# Antibody Fv substitutions against a bacterial ester cyclase

Target, a bacterial ester cyclase: MTVETIERQAAIVTGPVITRRGASVGGGIMCLGVATMDPVEVMRRFVEQFQSEGKTEVAEELLADDFVDHCPMPGMGTDRNAVMQLFAMLRGAIPDLHVTIQRQFADGDRVATYKTFSGTHKGTFLGIPATGNSVNFDVIDIVRVTDGKMREHWNGVDSATLMQQLGVAG

Starting Fv, numbered sequentially along each chain: VH: QVQLVQSGAEVKKPGESLKISCKGSGYSFTSYLVGWVRQKPGKGLEWVGIILPSKSIPRYSPSFQGLVTFSADKSSSTAYLQWSSLQASDTAIYYCARIVIKNFLRFMDVWGQGTTVTVSS VL: QSVLTQPPSASGTPGQRVTISCSGGSSDIGGKNVNWYQQLPATAPKLLIYNNNNRASGVSDRFSGSKSGTSASLAISGLQSVDEADYFCAASDNFEGATLFGGGTKLTVL

Backbone model:
């Protein structure tokens, strides 16, 4: 185990971390609290803290400056700002939006997440006026994560179920 | 075959009320939004708004808010556009259209033939 | 209130290719899907293109659409006299659902 490996696994450091900067000897350096977060942990934080809880500062931390969405909402941009705009609009339409991870795993730097979006339709979405209906639909996405940052995104959305729940044919 | 059939032409005076209709057939009427579009003589197309027929919930363009009322009757598969007090500037052809939403794409795939409304003293 | 900008007229001769432009500000068209409608004389509009470049069912492959930034374009190849019509672009967003139409282009086949 290298010092680099230890640093990469210690993703978050809070408060006083006295022992993390201990003296080093040869190739053995004290554990420092700076590490690249595991790709699965990056995506767990993104889904739970941003998509579900609405903490925009988490999305700003985790989305790379060069982030690209390969499956953008039609007519929207493909960059990190488009992600922020999409979720602001989704929370306007579904203020109680909650996202539940059903399955999540990685193959190298690619993280697959199967998740369920739920809430109540209380604002306009796709021109559909607020119906008060419950929504509950599935999304599968793949995100490439390197150096603790989200770089590329692909997805599939069960849009037919969502449209039916909003009172229109999907 | 999917069809939207609108009520016939109307000639009215300023201040009169009017209700025009748009009847859908050949599809599940309550499963699609109905859009309304105005075309003044010699002019282009203007979005008036939409109605969700399953719940009779309208949404108006800001330019038409308070000027028109949408409604729908599920049992007759008919959407309505209504004025409480017509003005000469309301003279136009009014189209209804079926709005399709598929994979987050929205477009008006089937249009009614239009209702000509003429308002003059 | 912004209107998408189209040339008021266009013309071509049979067999030629004609392009009709549609432009607006970034808030009018940049983040929105562009549809194209054909209105033959004294008839209702008919959907030609949706989502920038997809042909509606039954529409000839002589019609094509594209979008780049704040501009969209309808191209008609192999121009025919039956193509003489008004053509309207329309932009819709994914959330507000408002539709913003272009002013229309009258196409004349010479």

All structures and binding outcomes described here are computed, and none has been measured experimentally.

## CDR-H3

The first candidate changes VH arginine 106 to methionine. Arg106 donates a hydrogen bond to the backbone of target Leu126. Predicted binding is reduced. Met106 only grazes target Gly127, and elsewhere VL Phe95 gains packing on target Leu126 while VL Asn33 loses it on target Pro74. Methionine probably gives up the hydrogen bond without packing well enough to compensate.

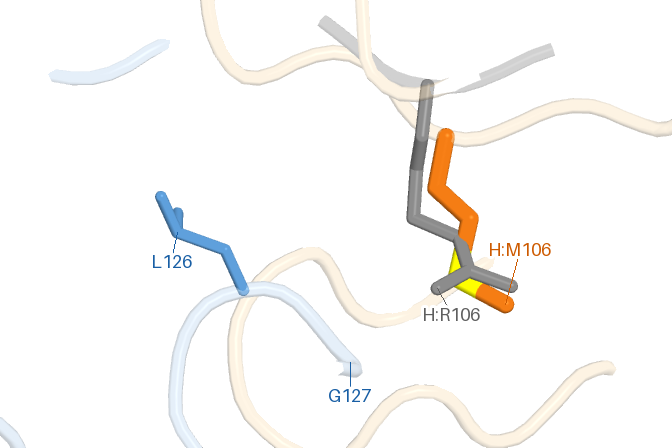
VH arginine 106 to methionine beside target Leu126 and Gly127, with the old side chain in gray, the new one in orange and target residues in blue. These views use one predicted model apiece and draw its polar contacts as dashes; only those that persist from model to model count as bonds in the text.

The next substitution is VH asparagine 103 to glutamine, at a residue in faint contact with target Pro74 and Ser159. Predicted binding is essentially unchanged. Gln103 brushes target Pro74 and Gly170, so the longer amide appears to be just as peripheral.

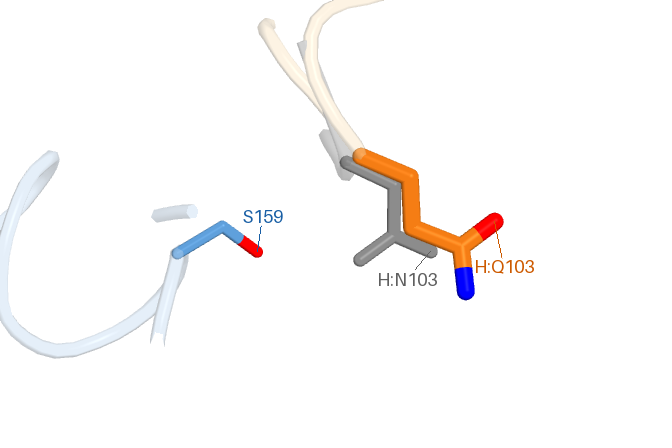
VH asparagine 103 to glutamine, with target Ser159.

VH isoleucine 101 to methionine alters a side chain that packs against target Leu126, Ile128 and Met163. This candidate is predicted to bind worse. Met101 keeps the first two contacts but not Met163. VH Leu52 and VL Asn33 also lose their packing on target Pro129 and Pro74, respectively, although VL Phe95 gains some on Leu126. Branched isoleucine may fill this hydrophobic patch better than flexible methionine.

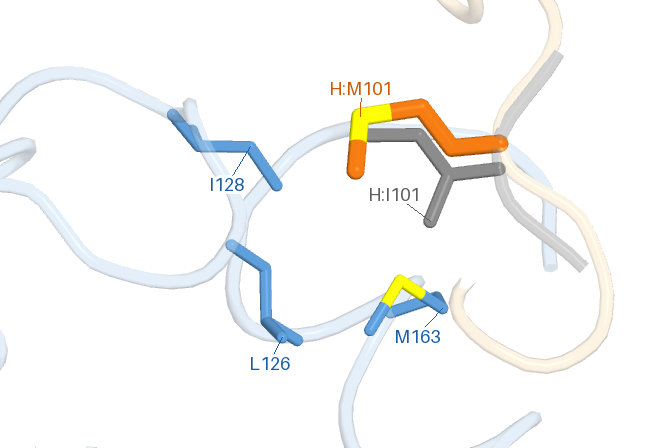
VH isoleucine 101 to methionine, with target Leu126, Ile128 and Met163.

## The VL loops and VH position 50

VL asparagine 94 to serine, in CDR-L3, replaces a residue that hydrogen-bonds to the backbone of target Pro74 and pairs its own backbone with that of target Leu126. The substitution leaves predicted binding about the same. Ser94 keeps only the Pro74 bond, which suggests that a small polar side chain is sufficient.

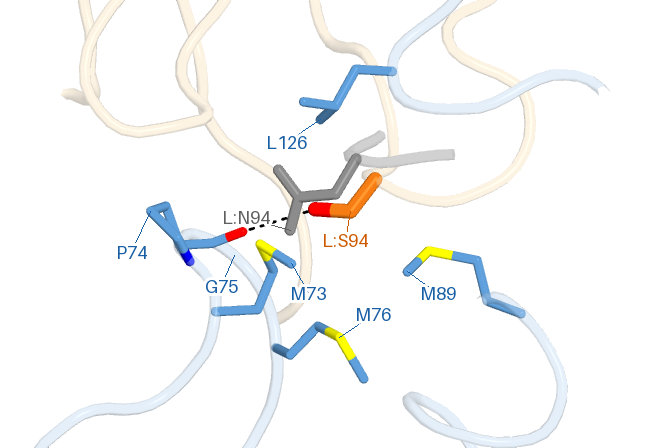
VL asparagine 94 to serine, with target residues including Pro74 and Leu126.

One candidate combines VL asparagine 33 to aspartate with VL glycine 97 to asparagine. Asn33 packs on target Pro74 and hydrogen-bonds to the Gly75 backbone, while Gly97 lightly touches target Leu126 and Gly127. Predicted binding is reduced for the pair. Asp33 retains the hydrogen bond but not the packing, Asn97 grazes target Thr124 and Gly127, and VH Arg59 no longer packs on Thr124. A charge beside the proline or the loss of glycine's flexibility could be responsible.

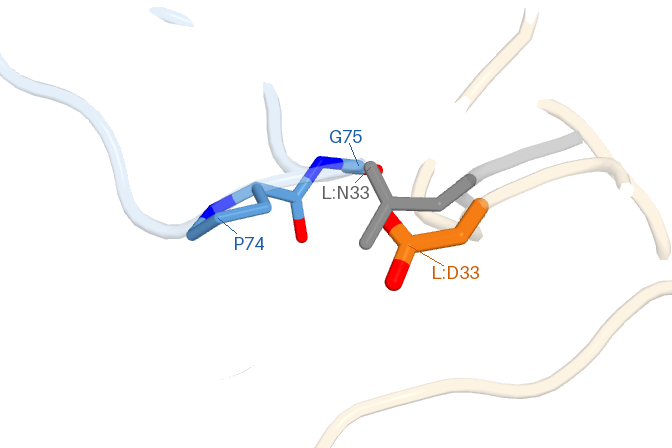
VL asparagine 33 to aspartate, with target Pro74 and Gly75.

VH isoleucine 50 to proline is paired with VL asparagine 94 to threonine. Ile50 lies at the margin of target Gly127 and Pro129, and Asn94 bonds to the target backbone at Pro74 and Leu126. There is little change in predicted binding. Thr94 preserves both bonds and adds packing on target Met73, while Pro50 just reaches Gly127. VH Leu52 loses its packing on Pro129, as does VH Phe104 on target Leu162 and Met163, so gains and losses may cancel.

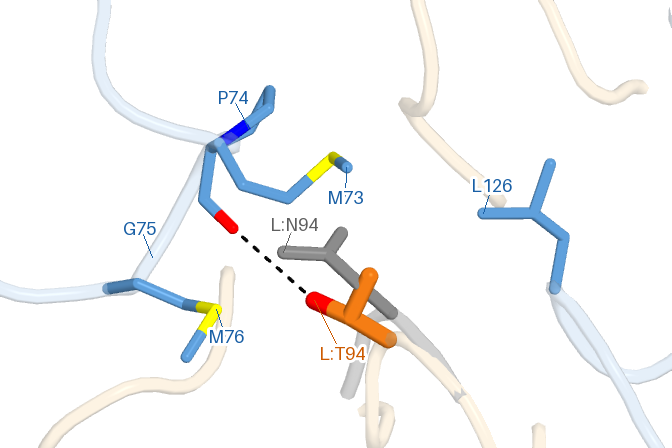
VL asparagine 94 to threonine, with target residues including Met73, Pro74 and Leu126.

VL asparagine 33 to threonine revisits the CDR-L1 residue that contacts target Pro74 and the Gly75 backbone. Predicted binding is improved, and this candidate becomes the parent sequence. Thr33 packs on Pro74 without the hydrogen bond, the reverse of Asp33. Nonpolar contact with the proline ring, which threonine's methyl group can supply, may therefore matter more than the bond.

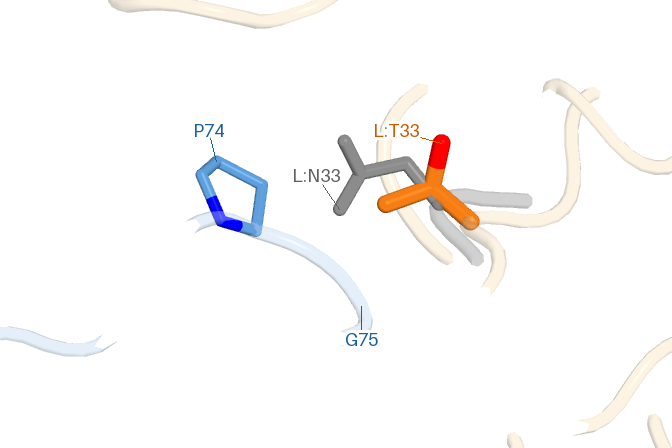
VL asparagine 33 to threonine, with target Pro74 and Gly75.

## The VH loops

In CDR-H1, VH tyrosine 32 to arginine accompanies VH leucine 33 to phenylalanine. Tyr32 rests against target Ala169, and Leu33 skims target Gly127, Ile128, Pro129 and Val168. The candidate is predicted to bind much worse. Arg32 keeps only slight contact with Ala169. Phe33 packs on Ile128, Pro129 and Val168, but VH Leu52 loses its packing on Pro129 and VH Ile101 on target Leu126 and Met163. The larger ring may displace its neighbors, although the arginine could also account for the decline.

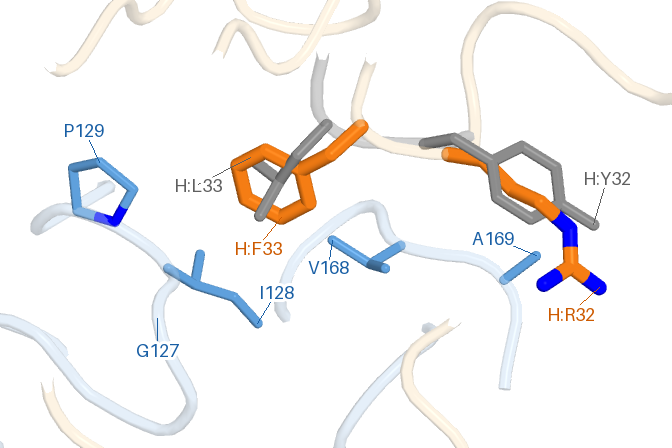
VH tyrosine 32 to arginine and leucine 33 to phenylalanine, with target Gly127, Ile128, Pro129, Val168 and Ala169.

Another candidate carries VH isoleucine 50 to alanine and VH asparagine 103 to isoleucine. In the current parent sequence, Ile50 packs on target Pro129, while Asn103 remains at the edge of target Pro74 and Ser159. Predicted binding is greatly reduced. The complex cannot be modelled reliably, so no new contacts can be assigned. Alanine might leave a cavity, or isoleucine might disturb CDR-H3, but neither effect is isolated.

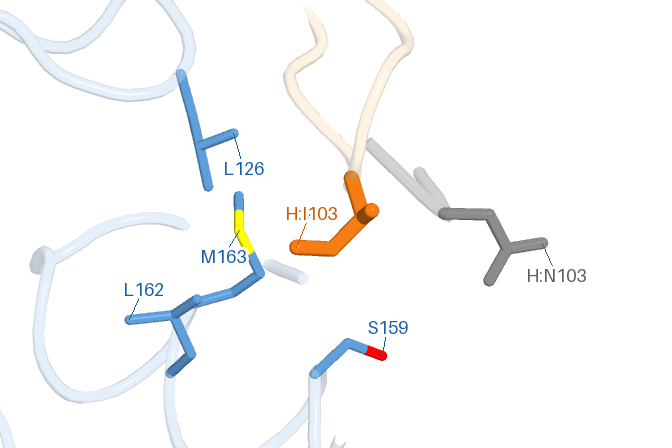
VH asparagine 103 to isoleucine, with target Leu126, Ser159, Leu162 and Met163.

## CDR-L3 and CDR-L1

VL glutamate 96 to tyrosine affects a residue only loosely in contact with target Thr124 and Gly127. This substitution is predicted to make binding much worse. No dependable binding pose emerges, leaving the cause uncertain. One possibility is that an aromatic ring is too bulky to sit beside this target loop.

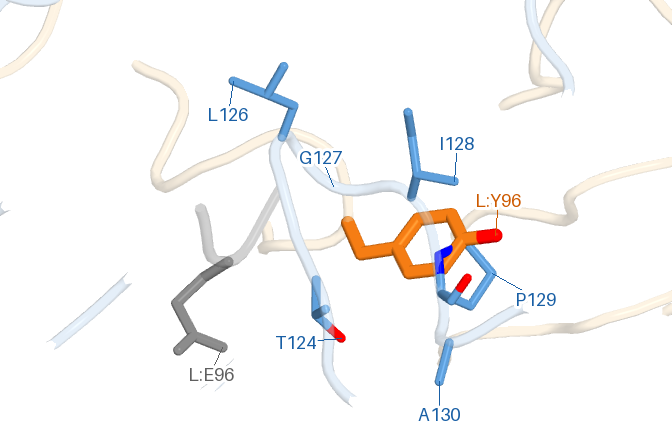
VL glutamate 96 to tyrosine, laid onto the pose of the parent sequence, with target Thr124 and Leu126 through Ala130.

VL lysine 32 to arginine exchanges basic side chains where Lys32 grazes target Gly75. Predicted binding stays about level. Arg32 forms a hydrogen bond with Gly75, but it joins the two backbones and does not use the new side chain.

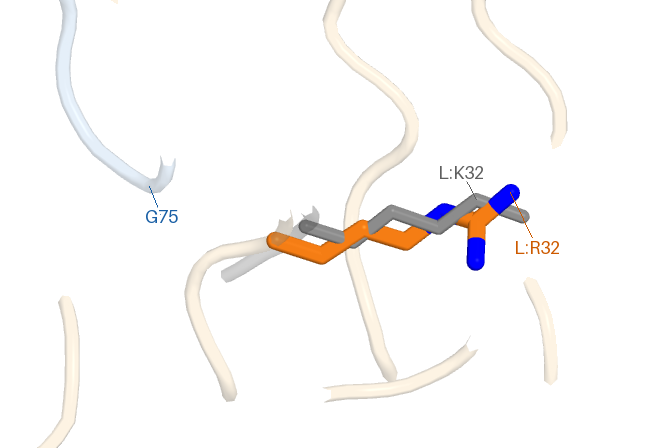
VL lysine 32 to arginine, with target Gly75.

VL lysine 32 to tyrosine places an aromatic ring at the same light contact with target Gly75. Predicted binding is essentially unchanged. Tyr32 makes the same backbone bond as arginine, suggesting that side-chain identity matters little here.

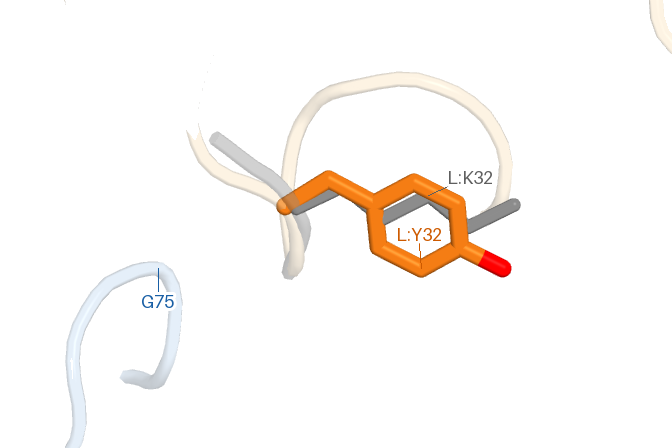
VL lysine 32 to tyrosine, with target Gly75.

VL glutamate 96 to threonine comes together with VL alanine 98 to aspartate. Glu96 borders target Thr124 and Gly127, and Ala98 has no persistent target contact. The pair is predicted to bind better and is carried forward in the new parent sequence. Thr96 touches the same residues just as lightly, Asp98 makes no stable contact, and VH Arg59 loses a hydrogen bond to Thr124. These contacts do not explain the gain, and neither substitution can be credited alone.

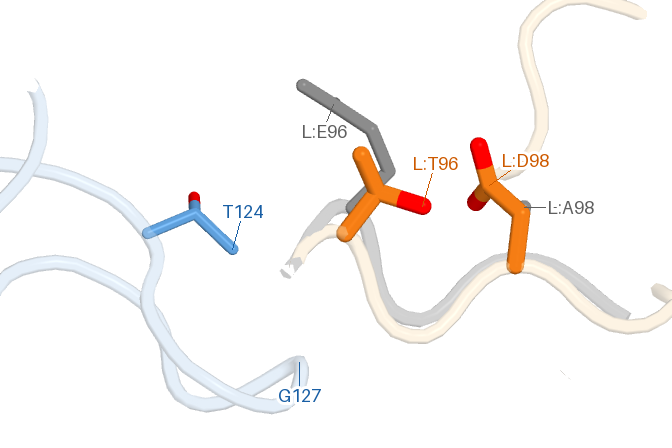
VL glutamate 96 to threonine and alanine 98 to aspartate, with target Thr124 and Gly127.

## CDR-H3 and the CDR1 loops

VH arginine 106 to leucine replaces a side chain that now both packs on target Leu126 and hydrogen-bonds to its backbone. Predicted binding is improved, and the parent sequence takes up this substitution. Leu106 keeps the packing without the bond. VH Leu33 and Leu52 gain packing on target Gly127 and Ile128, respectively, and VH Ser54 bonds to the target Gly167 backbone. Meanwhile, VH Ser31 loses its backbone bond to target Ala169, VH Tyr32 its packing there, and VH Ile50 its packing on target Pro129. Branched leucine may fit against Leu126 in a way methionine does not, though the two sit in different parent sequences.

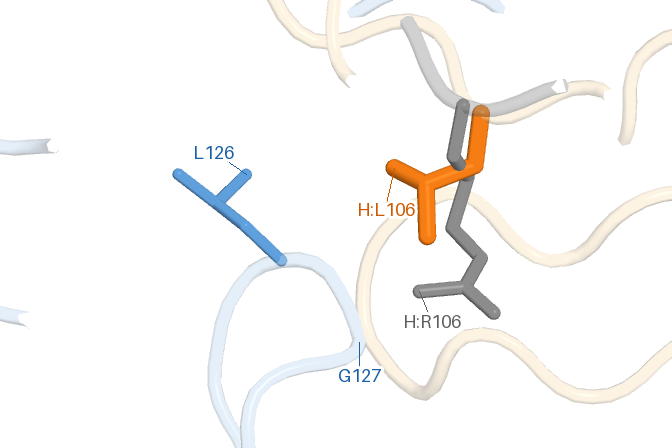
VH arginine 106 to leucine, with target Leu126 and Gly127.

VH serine 31 to lysine lengthens a residue that brushes target Val168, Ala169 and Gly170. The candidate is predicted to bind about as well as the parent sequence. Lys31 packs on Ala169, but a contact with the target's presumably flexible terminus may be worth little.

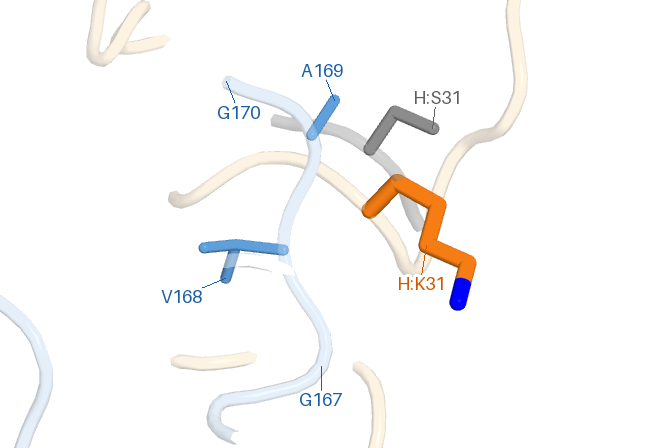
VH serine 31 to lysine, with target Gly167 through Gly170.

VL glycine 30 to valine concerns a position with no lasting target contact. No appreciable change in binding is predicted. Val30 likewise stays clear of the target, which probably explains why it is tolerated.

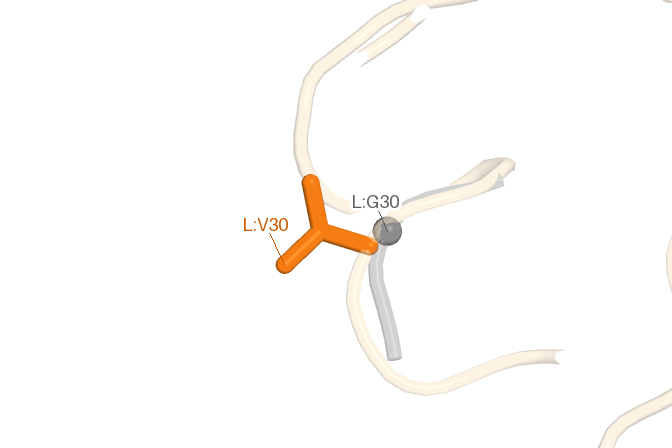
VL glycine 30 to valine, with no target residue near enough to be drawn.

VH phenylalanine 104 to proline removes a ring that packs on target Met73, Pro74, Leu126 and Val157. Predicted binding is reduced. Pro104 reaches only Met73 and Pro74. VH Asn103 gains a hydrogen bond to target Ser159, but VH Leu52 loses its packing on target Pro129 and VH Lys55 its bond to target Asn133. Proline is probably too short to span this hydrophobic site, and it may also constrain the loop.

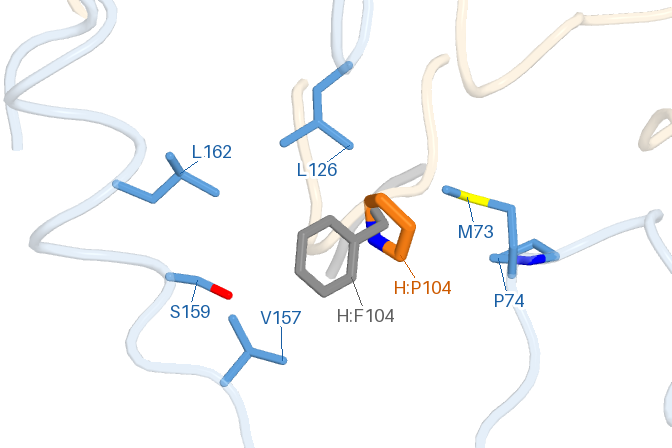
VH phenylalanine 104 to proline, with target Met73, Pro74, Leu126, Val157, Ser159 and Leu162.

## The interface as a whole

The best design carries VL asparagine 33 to threonine, VL glutamate 96 to threonine, VL alanine 98 to aspartate and VH arginine 106 to leucine. It is predicted to bind far better than the starting Fv, and its interface is modelled with confidence.

Final Fv: VH: QVQLVQSGAEVKKPGESLKISCKGSGYSFTSYLVGWVRQKPGKGLEWVGIILPSKSIPRYSPSFQGLVTFSADKSSSTAYLQWSSLQASDTAIYYCARIVIKNFLLFMDVWGQGTTVTVSS VL: QSVLTQPPSASGTPGQRVTISCSGGSSDIGGKTVNWYQQLPATAPKLLIYNNNNRASGVSDRFSGSKSGTSASLAISGLQSVDEADYFCAASDNFTGDTLFGGGTKLTVL

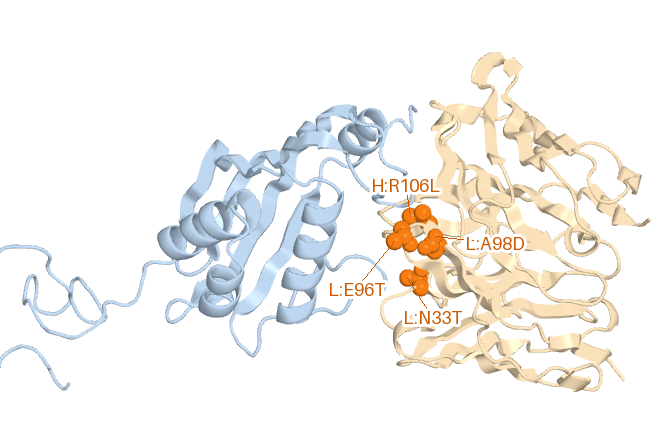
The final complex, with the target in pale blue, the Fv in pale orange and side chains that differ from the start as orange spheres.

The predictions favor hydrophobic packing on the target loops at Met73–Pro74 and Thr124–Thr131. In CDR-H3, this means a large aromatic at VH 104, isoleucine at VH 101 against target Ile128 and Met163, and leucine at VH 106 against target Leu126. Beside target Pro74, they favor threonine at VL 33 and accept a small hydrogen-bond donor at VL 94. VL Thr96 and Asp98 are favored as a pair.

Several other residues carry the modelled interface but remain untested by substitution. VL Phe95 packs on target Met89, Leu90, Ala93 and Phe125 and bonds to the Leu126–Gly127 backbone. VH Leu52 and Ile57 cover target Pro129, while VH Lys55 and Arg59 hydrogen-bond to target Asn133 and Thr124, respectively.

The substitutions tried at VH 31, VL 30 and VL 32 make little predicted difference. The predictions argue against methionine at VH 101 or 106, proline at VH 104 and especially tyrosine at VL 96. They also disfavor VL Asp33 with Asn97 and, more strongly, VH Arg32 with Phe33 and VH Ala50 with Ile103.